Client: The target is nicotinamide-nucleotide adenylyltransferase from Nitrososphaeria: MTTSLEAAAMIGRFQPFHLGHLELVRQILNEKEEIIILVGSSQANYTPKNPFTAGERLWMIRDTLIESKIDMSRVFLVNVTDDENNSRWFSNIKSMSPPFKVLYTGNNFVINLLKSETVLIREPKLFQENILKGSVIRKLILENSPKWQELVSKSVRKIFVEINAVERIRNIYQTWTDSPFSGANK

The starting design is a 70-residue minibinder: SLPEEVLELIQKIAEKGLDVDIEVNEPGDPDGDPFYEVFVMNEPDDDDNALAPTLYSLEAVADWLRQFLQ

Predicted starting complex, target first:
């Protein structure tokens, strides 16, 4: 197995993986031979913004890509943990990942963090960005709206049943303290 | 509530156009200490961040936020 110099990476927490993420996978594979999907905050789970384990997220990604007929020989899935020292964060990614020269991200914190690195940052072309967000999906679940189901793949819906995801998300939110800065929850 | 230094750091980051959200995780053990997940997003209620460190004190939260402002 060999990653060509034509690989590009995308990064996200994928909480959960949704159809907007799938569209970005398609964008990247239209431009590059291989994609590296970096699963950020892989240490985090069972919290309001990170309800799913890294393993559950990998499962959601893999099954969605297979369902969507993506050639899996073109895909790397890599877990990335956070680090208290930002200077170690990207070097850890480089240690865990096959090489890439291009990273797709629109998050300005990440862009600023990496501005002294040699990696090229490319902003993704977002699809239905106001709806296709993990935060919107989690909010719809808490509101007991079935509309979240349209925002994820059939595979993700099946995994949600397998792991009792809806009940998990509700239980997490019932037991957690609101952030004083954000003020509002839900 | 968050210490004034942390609130000031959040405001400085907000002046750069980014939203900080800090989730406090309370332990089940009443003698245990809380821990924090820190998120920095382009906009409120966004989900575009790629990292969210788990930090075990408010001093660590402040230290992490200061790294960005360097």
């Amino acid at each position: 197995m060999t990653t060509s110099l034509e690989a590009a990476a995308m990064i996200g927490r994928f909480q959960p993986f949704h159809l907007g993420h799938l569209e970005l996978v398609r964008q990247i594979l239209n431009e590059k031979e291989e994609i590296i999907i970096l699963v950020g905050s892989s240490q985090a789970n069972y919290t309001p913004k990170n309800p799913f384990t890294a393993g559950e997220r990998l499962w959601m990604i893999r099954d969605t890509l297979i369902e969507s007929k993506i050639d899996m020989s073109r895909v790397f899935l890599v877990n990335v943990t956070d680090d208290e020292n930002n200077s170690r964060w990207f070097s850890n990614i480089k240690s865990m990942s096959p090489p890439f020269k291009v990273l797709y991200t629109g998050n300005n914190f990440v862009i600023n963090l990496l501005k002294s690195e040699t990696v090229l940052i490319r902003e993704p072309k977002l699809f239905q960005e106001n709806i296709l967000k993990g935060s919107v999906i989690r909010k719809l679940i808490l509101e007991n709206s079935p509309k979240w189901q349209e925002l994820v793949s059939k595979s993700v819906r099946k995994i949600f049943v397998e792991i009792n995801a809806v009940e998990r998300i509700r239980n997490i939110y019932q037991t957690w303290t609101d952030s004083p800065f954000s003020g509002a929850n839900k | 509530s968050l210490p004034e230094e942390v609130l000031e750091l959040i405001q400085k980051i907000a002046e750069k156009g980014l939203d900080v959200d800090i989730e406090v995780n309370e332990p089940g053990d009443p003698d245990g200490d809380p821990f924090y997940e820190v998120f920095v997003m382009n906009e409120p209620d966004d989900d575009d961040n790629a990292l969210a460190p788990t930090l075990y004190s408010l001093e660590a939260v402040a230290d992490w936020l200061r790294q960005f402002l360097q």

Where does it sit?

Consultant: Every structure and outcome here is computed, and none comes from measurement. The binder's acidic side chains meet the target's Arg13, Lys49, Lys133 and Arg138. Its Leu51, Trp64 and Phe68 gather around the target's Phe109, part of a hydrophobic patch that includes Trp89.

Client: What happens with Leu18Phe and Glu37Asp? Leu18 lies against target Asn108 and Phe109, while Glu37, on the second strand, hydrogen-bonds to target Thr47 and Asn50.

Consultant: The pair is predicted to be harmful. Phe18 keeps the same neighbours, but Asp37 loses both hydrogen bonds. The shorter acid probably cannot reach, though neither change is isolated.

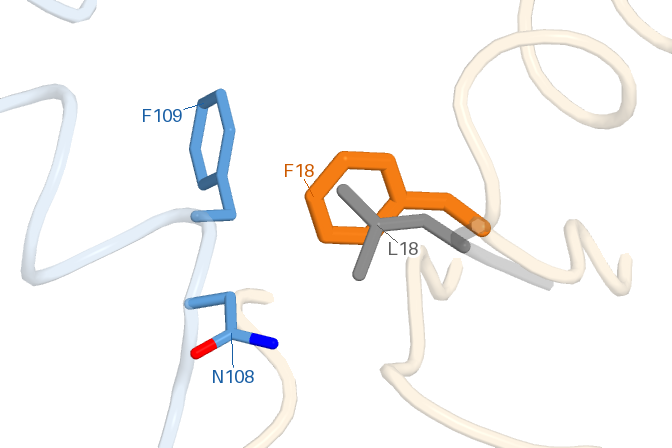
Leu18Phe beside target Asn108 and Phe109, with the old side chain gray, the new one orange and target residues blue. Only one of the repeated predictions is pictured each time, with dashes for its possible hydrogen bonds; the text goes by what most predictions agree on, which may be fewer bonds.

Client: And Ala52Asn with Trp64Met? Ala52's backbone bonds to target Ser41 and Asp82. Trp64, on the second helix, touches target Glu84 and Phe109 and bonds to Asn86.

Consultant: This candidate is expected to hurt. The binder shifts, Asn52 bonds to target Arg13 and Ser41, and Met64 retains only target Phe109. Losing the broad, hydrogen-bonding indole may contribute, but either change could be responsible.

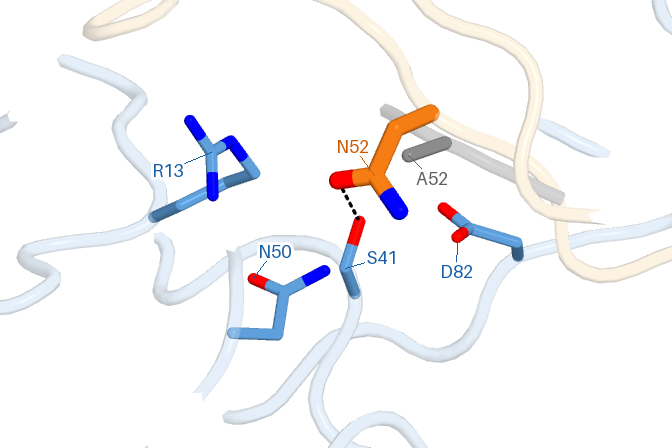
Ala52Asn with target Arg13, Ser41, Asn50 and Asp82.

Client: What about Glu23Phe and Asp47Lys? Glu23, on the first strand, forms a salt bridge with target Lys49, and the loop residue Asp47 pairs with target Arg13 and Arg138.

Consultant: Together they are predicted to be very harmful. The binder cannot be placed reliably, so new contacts are unknown. Removing two acids and adding a positive charge plausibly clashes with this basic surface.

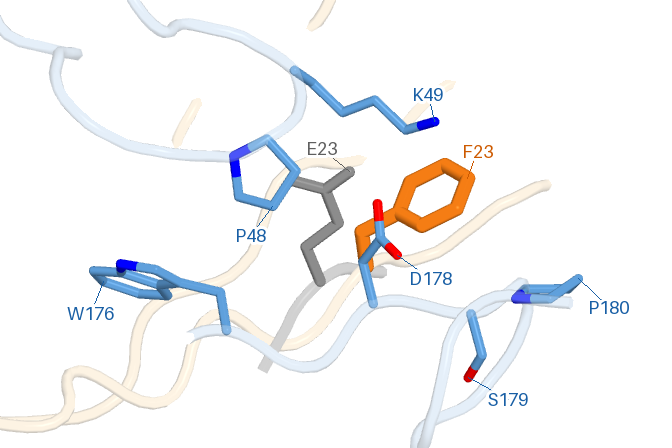
Glu23Phe with target Pro48, Lys49 and Trp176.

Client: Take Ala52Gln alone, on the third strand, where the backbone meets target Ser41 and Asp82.

Consultant: It is expected to hurt. Gln52 keeps the bond to target Ser41 and adds one to Asn50, but loses Asp82. The binder's Asp46 also loses its salt bridge to target Lys133. In this setting, the losses may outweigh the new bonds.

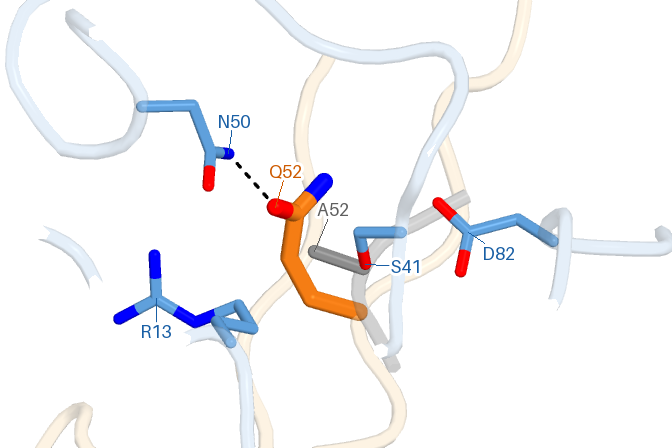
Ala52Gln among target Arg13, Ser41, Asn50 and Asp82.

Client: How does Pro3Ile fare? That proline, near the binder's N-terminus, has no lasting target contact.

Consultant: It is predicted to be harmless, with no gain. Ile3 rests against target Phe181, apparently too peripheral a contact to matter. The starting design remains the running best.

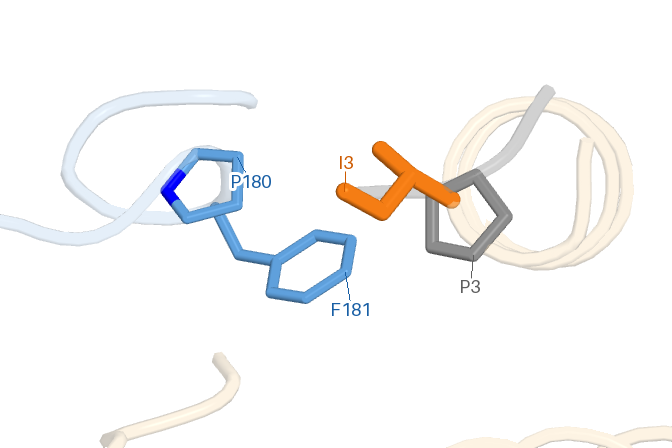
Pro3Ile near target Pro180 and Phe181.

Client: Consider Asp47Glu with Leu51Phe. Asp47 bridges the two target arginines, and Leu51, on the third strand, touches target Trp89 and Phe109.

Consultant: The combination is expected neither to help nor to hurt, and is set aside. Glu47 keeps both salt bridges and Phe51 reaches more of the target, but binder Asp45 and Asp46 lose polar contacts. Gains and losses may cancel.

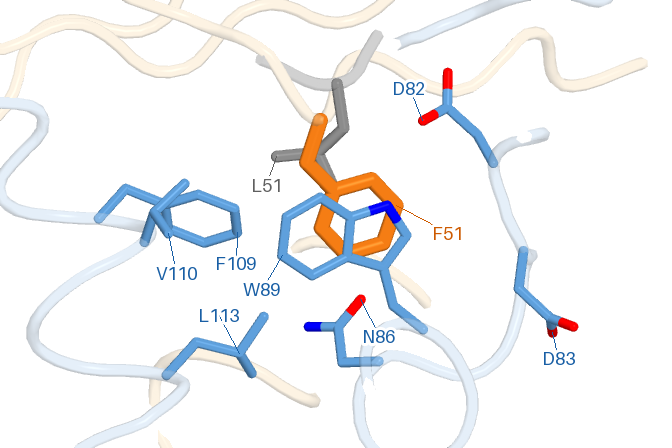
Leu51Phe with target Asn86, Trp89, Phe109 and Leu113.

Client: And Asn49Arg? This loop asparagine hydrogen-bonds to target Arg13.

Consultant: That change is predicted to be harmful. Arg49 gives up the bond and lies against target Asn107, which loses its bond to the backbone of binder Val40. A long, positive side chain probably fits poorly near the target's arginine.

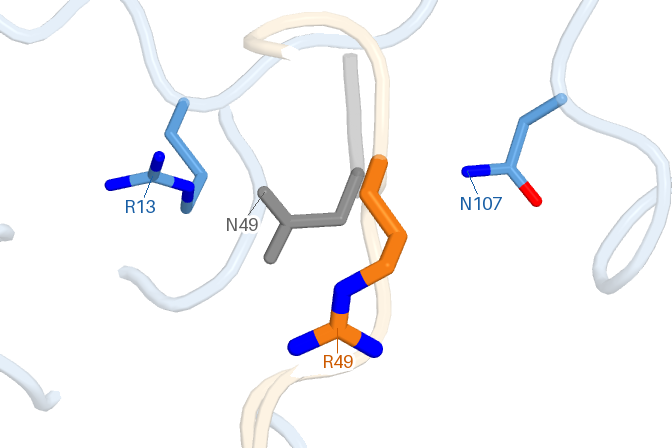
Asn49Arg with target Arg13 and Asn107.

Client: What does Gly28Lys do, at a loop position with no regular target partner?

Consultant: It is predicted to be harmless but brings no benefit. Lys28 finds no steady partner either, which likely explains the result.

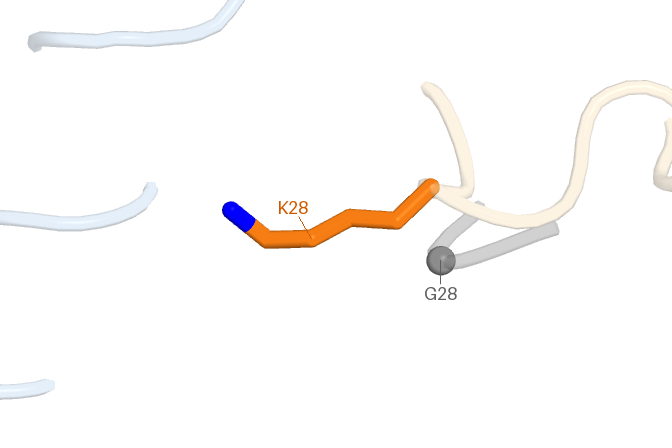
Gly28Lys, with no target residue close enough to draw.

Client: How about Asn25Glu with Leu51Phe? Asn25, on the first strand, touches target Trp176, and Leu51 sits against target Trp89 and Phe109.

Consultant: This pair is expected to make little difference. Glu25 moves to target Thr47, and Phe51 adds target Val110. The binder shifts and its Asp46 loses the salt bridge to target Lys133, perhaps offsetting any gain.

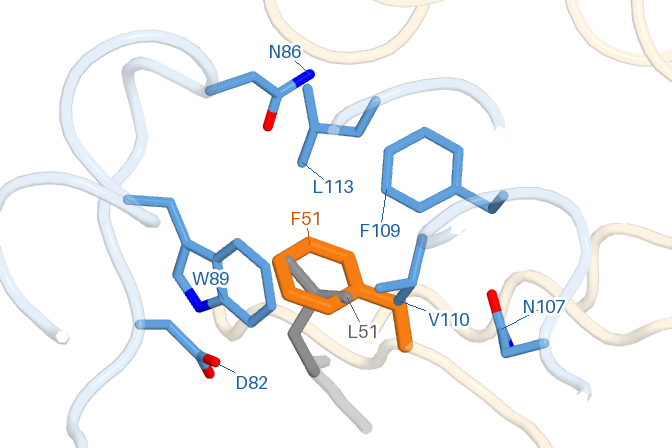
Leu51Phe beside target Trp89, Phe109 and Val110.

Client: And Ser1Tyr? The terminal serine has no stable contact with the target.

Consultant: The prediction is a harmless change, nothing more. Tyr1 only grazes target Phe181, probably too lightly to count. The running best is still the starting design.

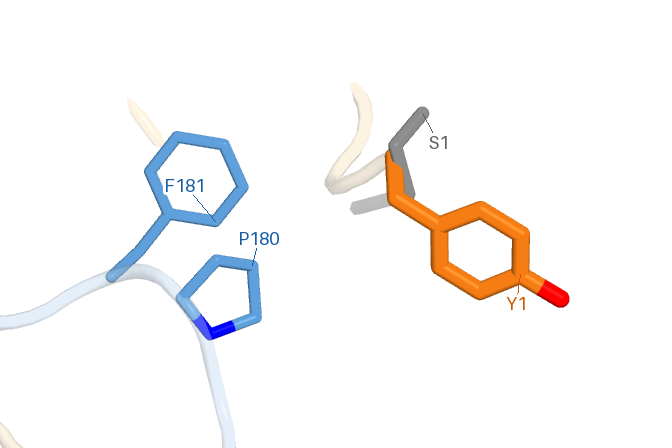
Ser1Tyr near target Pro180 and Phe181.

Client: What of Leu51Phe alone, replacing the leucine against target Trp89 and Phe109?

Consultant: It is predicted to be helpful, and this candidate becomes the running best. Phe51 keeps both aromatic neighbours and reaches target Asp82, Asp83, Asn86 and Leu113. The larger ring likely fills the patch better. This suggests that Asp47Glu and Asn25Glu each masked its benefit earlier.

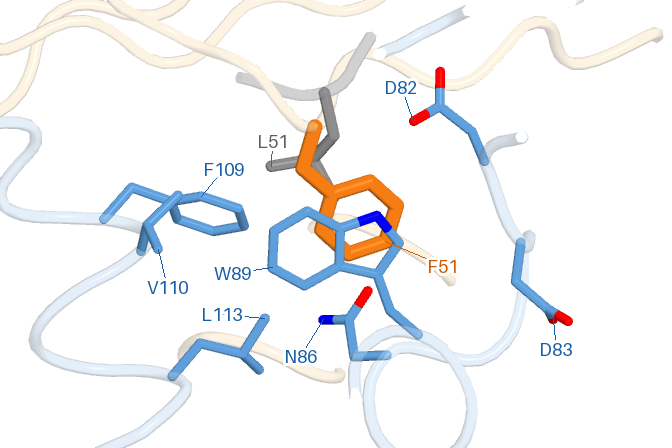
Leu51Phe amid target Asp82, Asp83, Asn86, Trp89, Phe109 and Leu113.

Client: On that design, what do Asn25Glu and Pro53Met do? Asn25 now hydrogen-bonds to target Trp176, and Pro53, on the third strand, just brushes target Asp82 and Asp83.

Consultant: They are expected to help, and both join Phe51 in the running best. Glu25 lies against target Thr47 and Pro48, while Met53 extends along target Asp82, Asp83 and Glu84. The earlier candidate with Glu25 and Phe51 only matched the start, so the methionine is the likely source of the gain, perhaps by covering surface that proline hardly reaches.

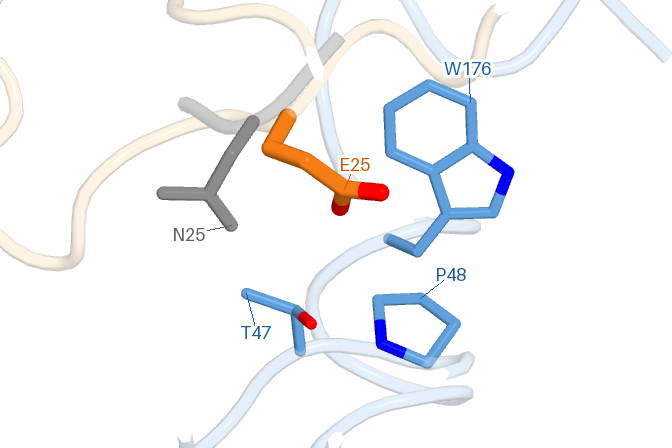
Asn25Glu with target Thr47, Pro48 and Trp176.

Client: What about Glu37His with Ala50His? Glu37 bonds to target Thr47 and Asn50, and Ala50, in a loop, skims target Asn107.

Consultant: These are expected to hurt badly. The binder shifts, His37 trades its bonds for contact with target Trp176, and His50 meets target Arg13 and Lys49. As with Asp37, losing the glutamate's bonds is a plausible cause, though a second change again clouds the answer.

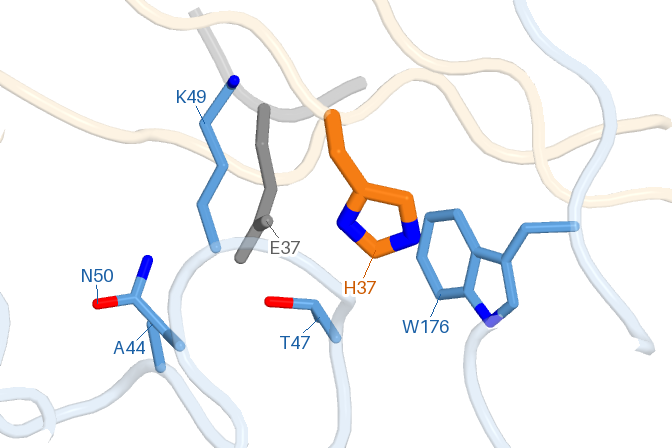
Glu37His with target Thr47, Asn50 and Trp176.

Client: And Met41Arg with Asp48His? Met41, on the second strand, lightly touches target Asn107. The loop residue Asp48 bonds to target His18 and the Gly134 backbone, and contacts Lys133.

Consultant: This candidate is predicted to be very harmful. Arg41 comes close to target Lys49, while His48 loses the aspartate's bonds and touches target Leu126. Charge repulsion and lost anchoring of the loop may both contribute.

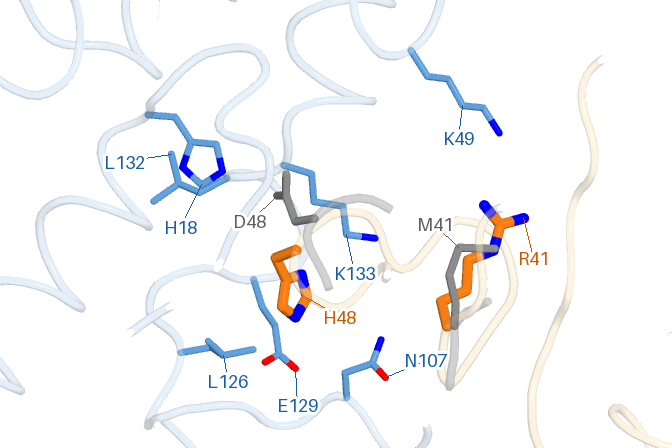
Asp48His and Met41Arg with target His18, Lys49, Asn107, Leu126 and Lys133.

Client: How does Ala52Gln fare on the running best, where Ala52 has only faint contact with target Arg13, Ser41 and Asp82?

Consultant: Here it is predicted to be harmless, without improving anything, so it is not kept. Gln52 touches target Arg13 and Ser41 and bonds to Asn50. Unlike in the starting design, the alanine has no backbone bonds to the target to lose, which may explain the difference.

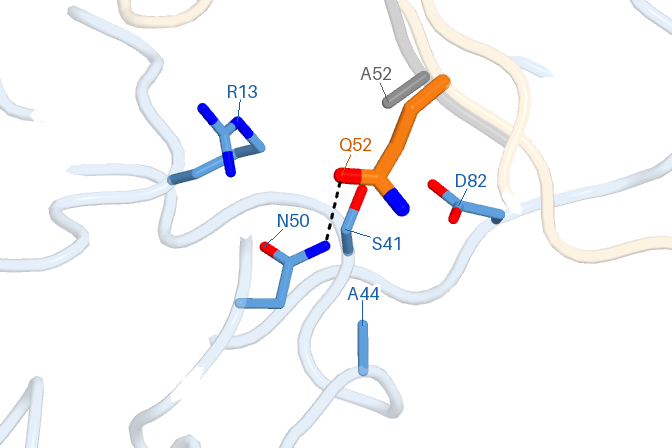
Ala52Gln beside target Arg13, Ser41 and Asn50.

Client: Which design is best overall?

Consultant: The one carrying Asn25Glu, Leu51Phe and Pro53Met, which is predicted to improve on the start and has a confidently modelled interface: SLPEEVLELIQKIAEKGLDVDIEVEEPGDPDGDPFYEVFVMNEPDDDDNAFAMTLYSLEAVADWLRQFLQ

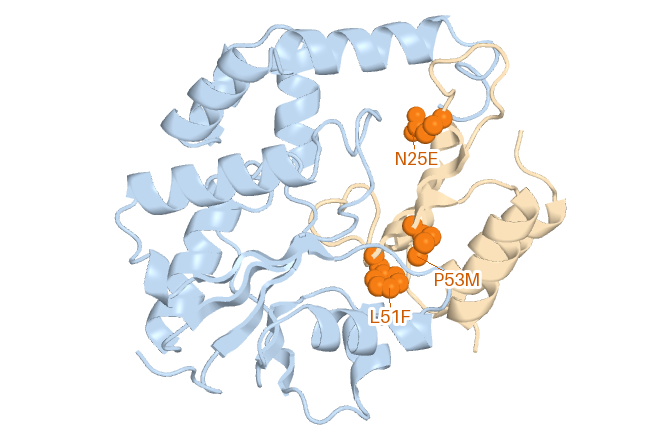
The final complex, with the target pale blue, the binder pale orange and the side chains that differ from the start as orange spheres.

Client: So what does this target want from a binder?

Consultant: The predictions favor acids facing its basic surface: binder Asp21 and Glu23 at target Lys49, binder Asp45 at target Lys133, and binder Asp47 at target Arg13 and Arg138. They also favor keeping the hydrogen bonds of binder Glu37, Asp48 and Asn49, though only the last is changed on its own.

For packing, they favor phenylalanine at binder position 51 against target Trp89 and Phe109, and methionine at 53 along target Asp82 to Glu84, with binder Trp64 retained nearby. They disfavor new positive charges near the target's basic residues, and candidates that give up Glu37's bonds. The changes at the binder's peripheral positions 1, 3 and 28 offer no predicted gain.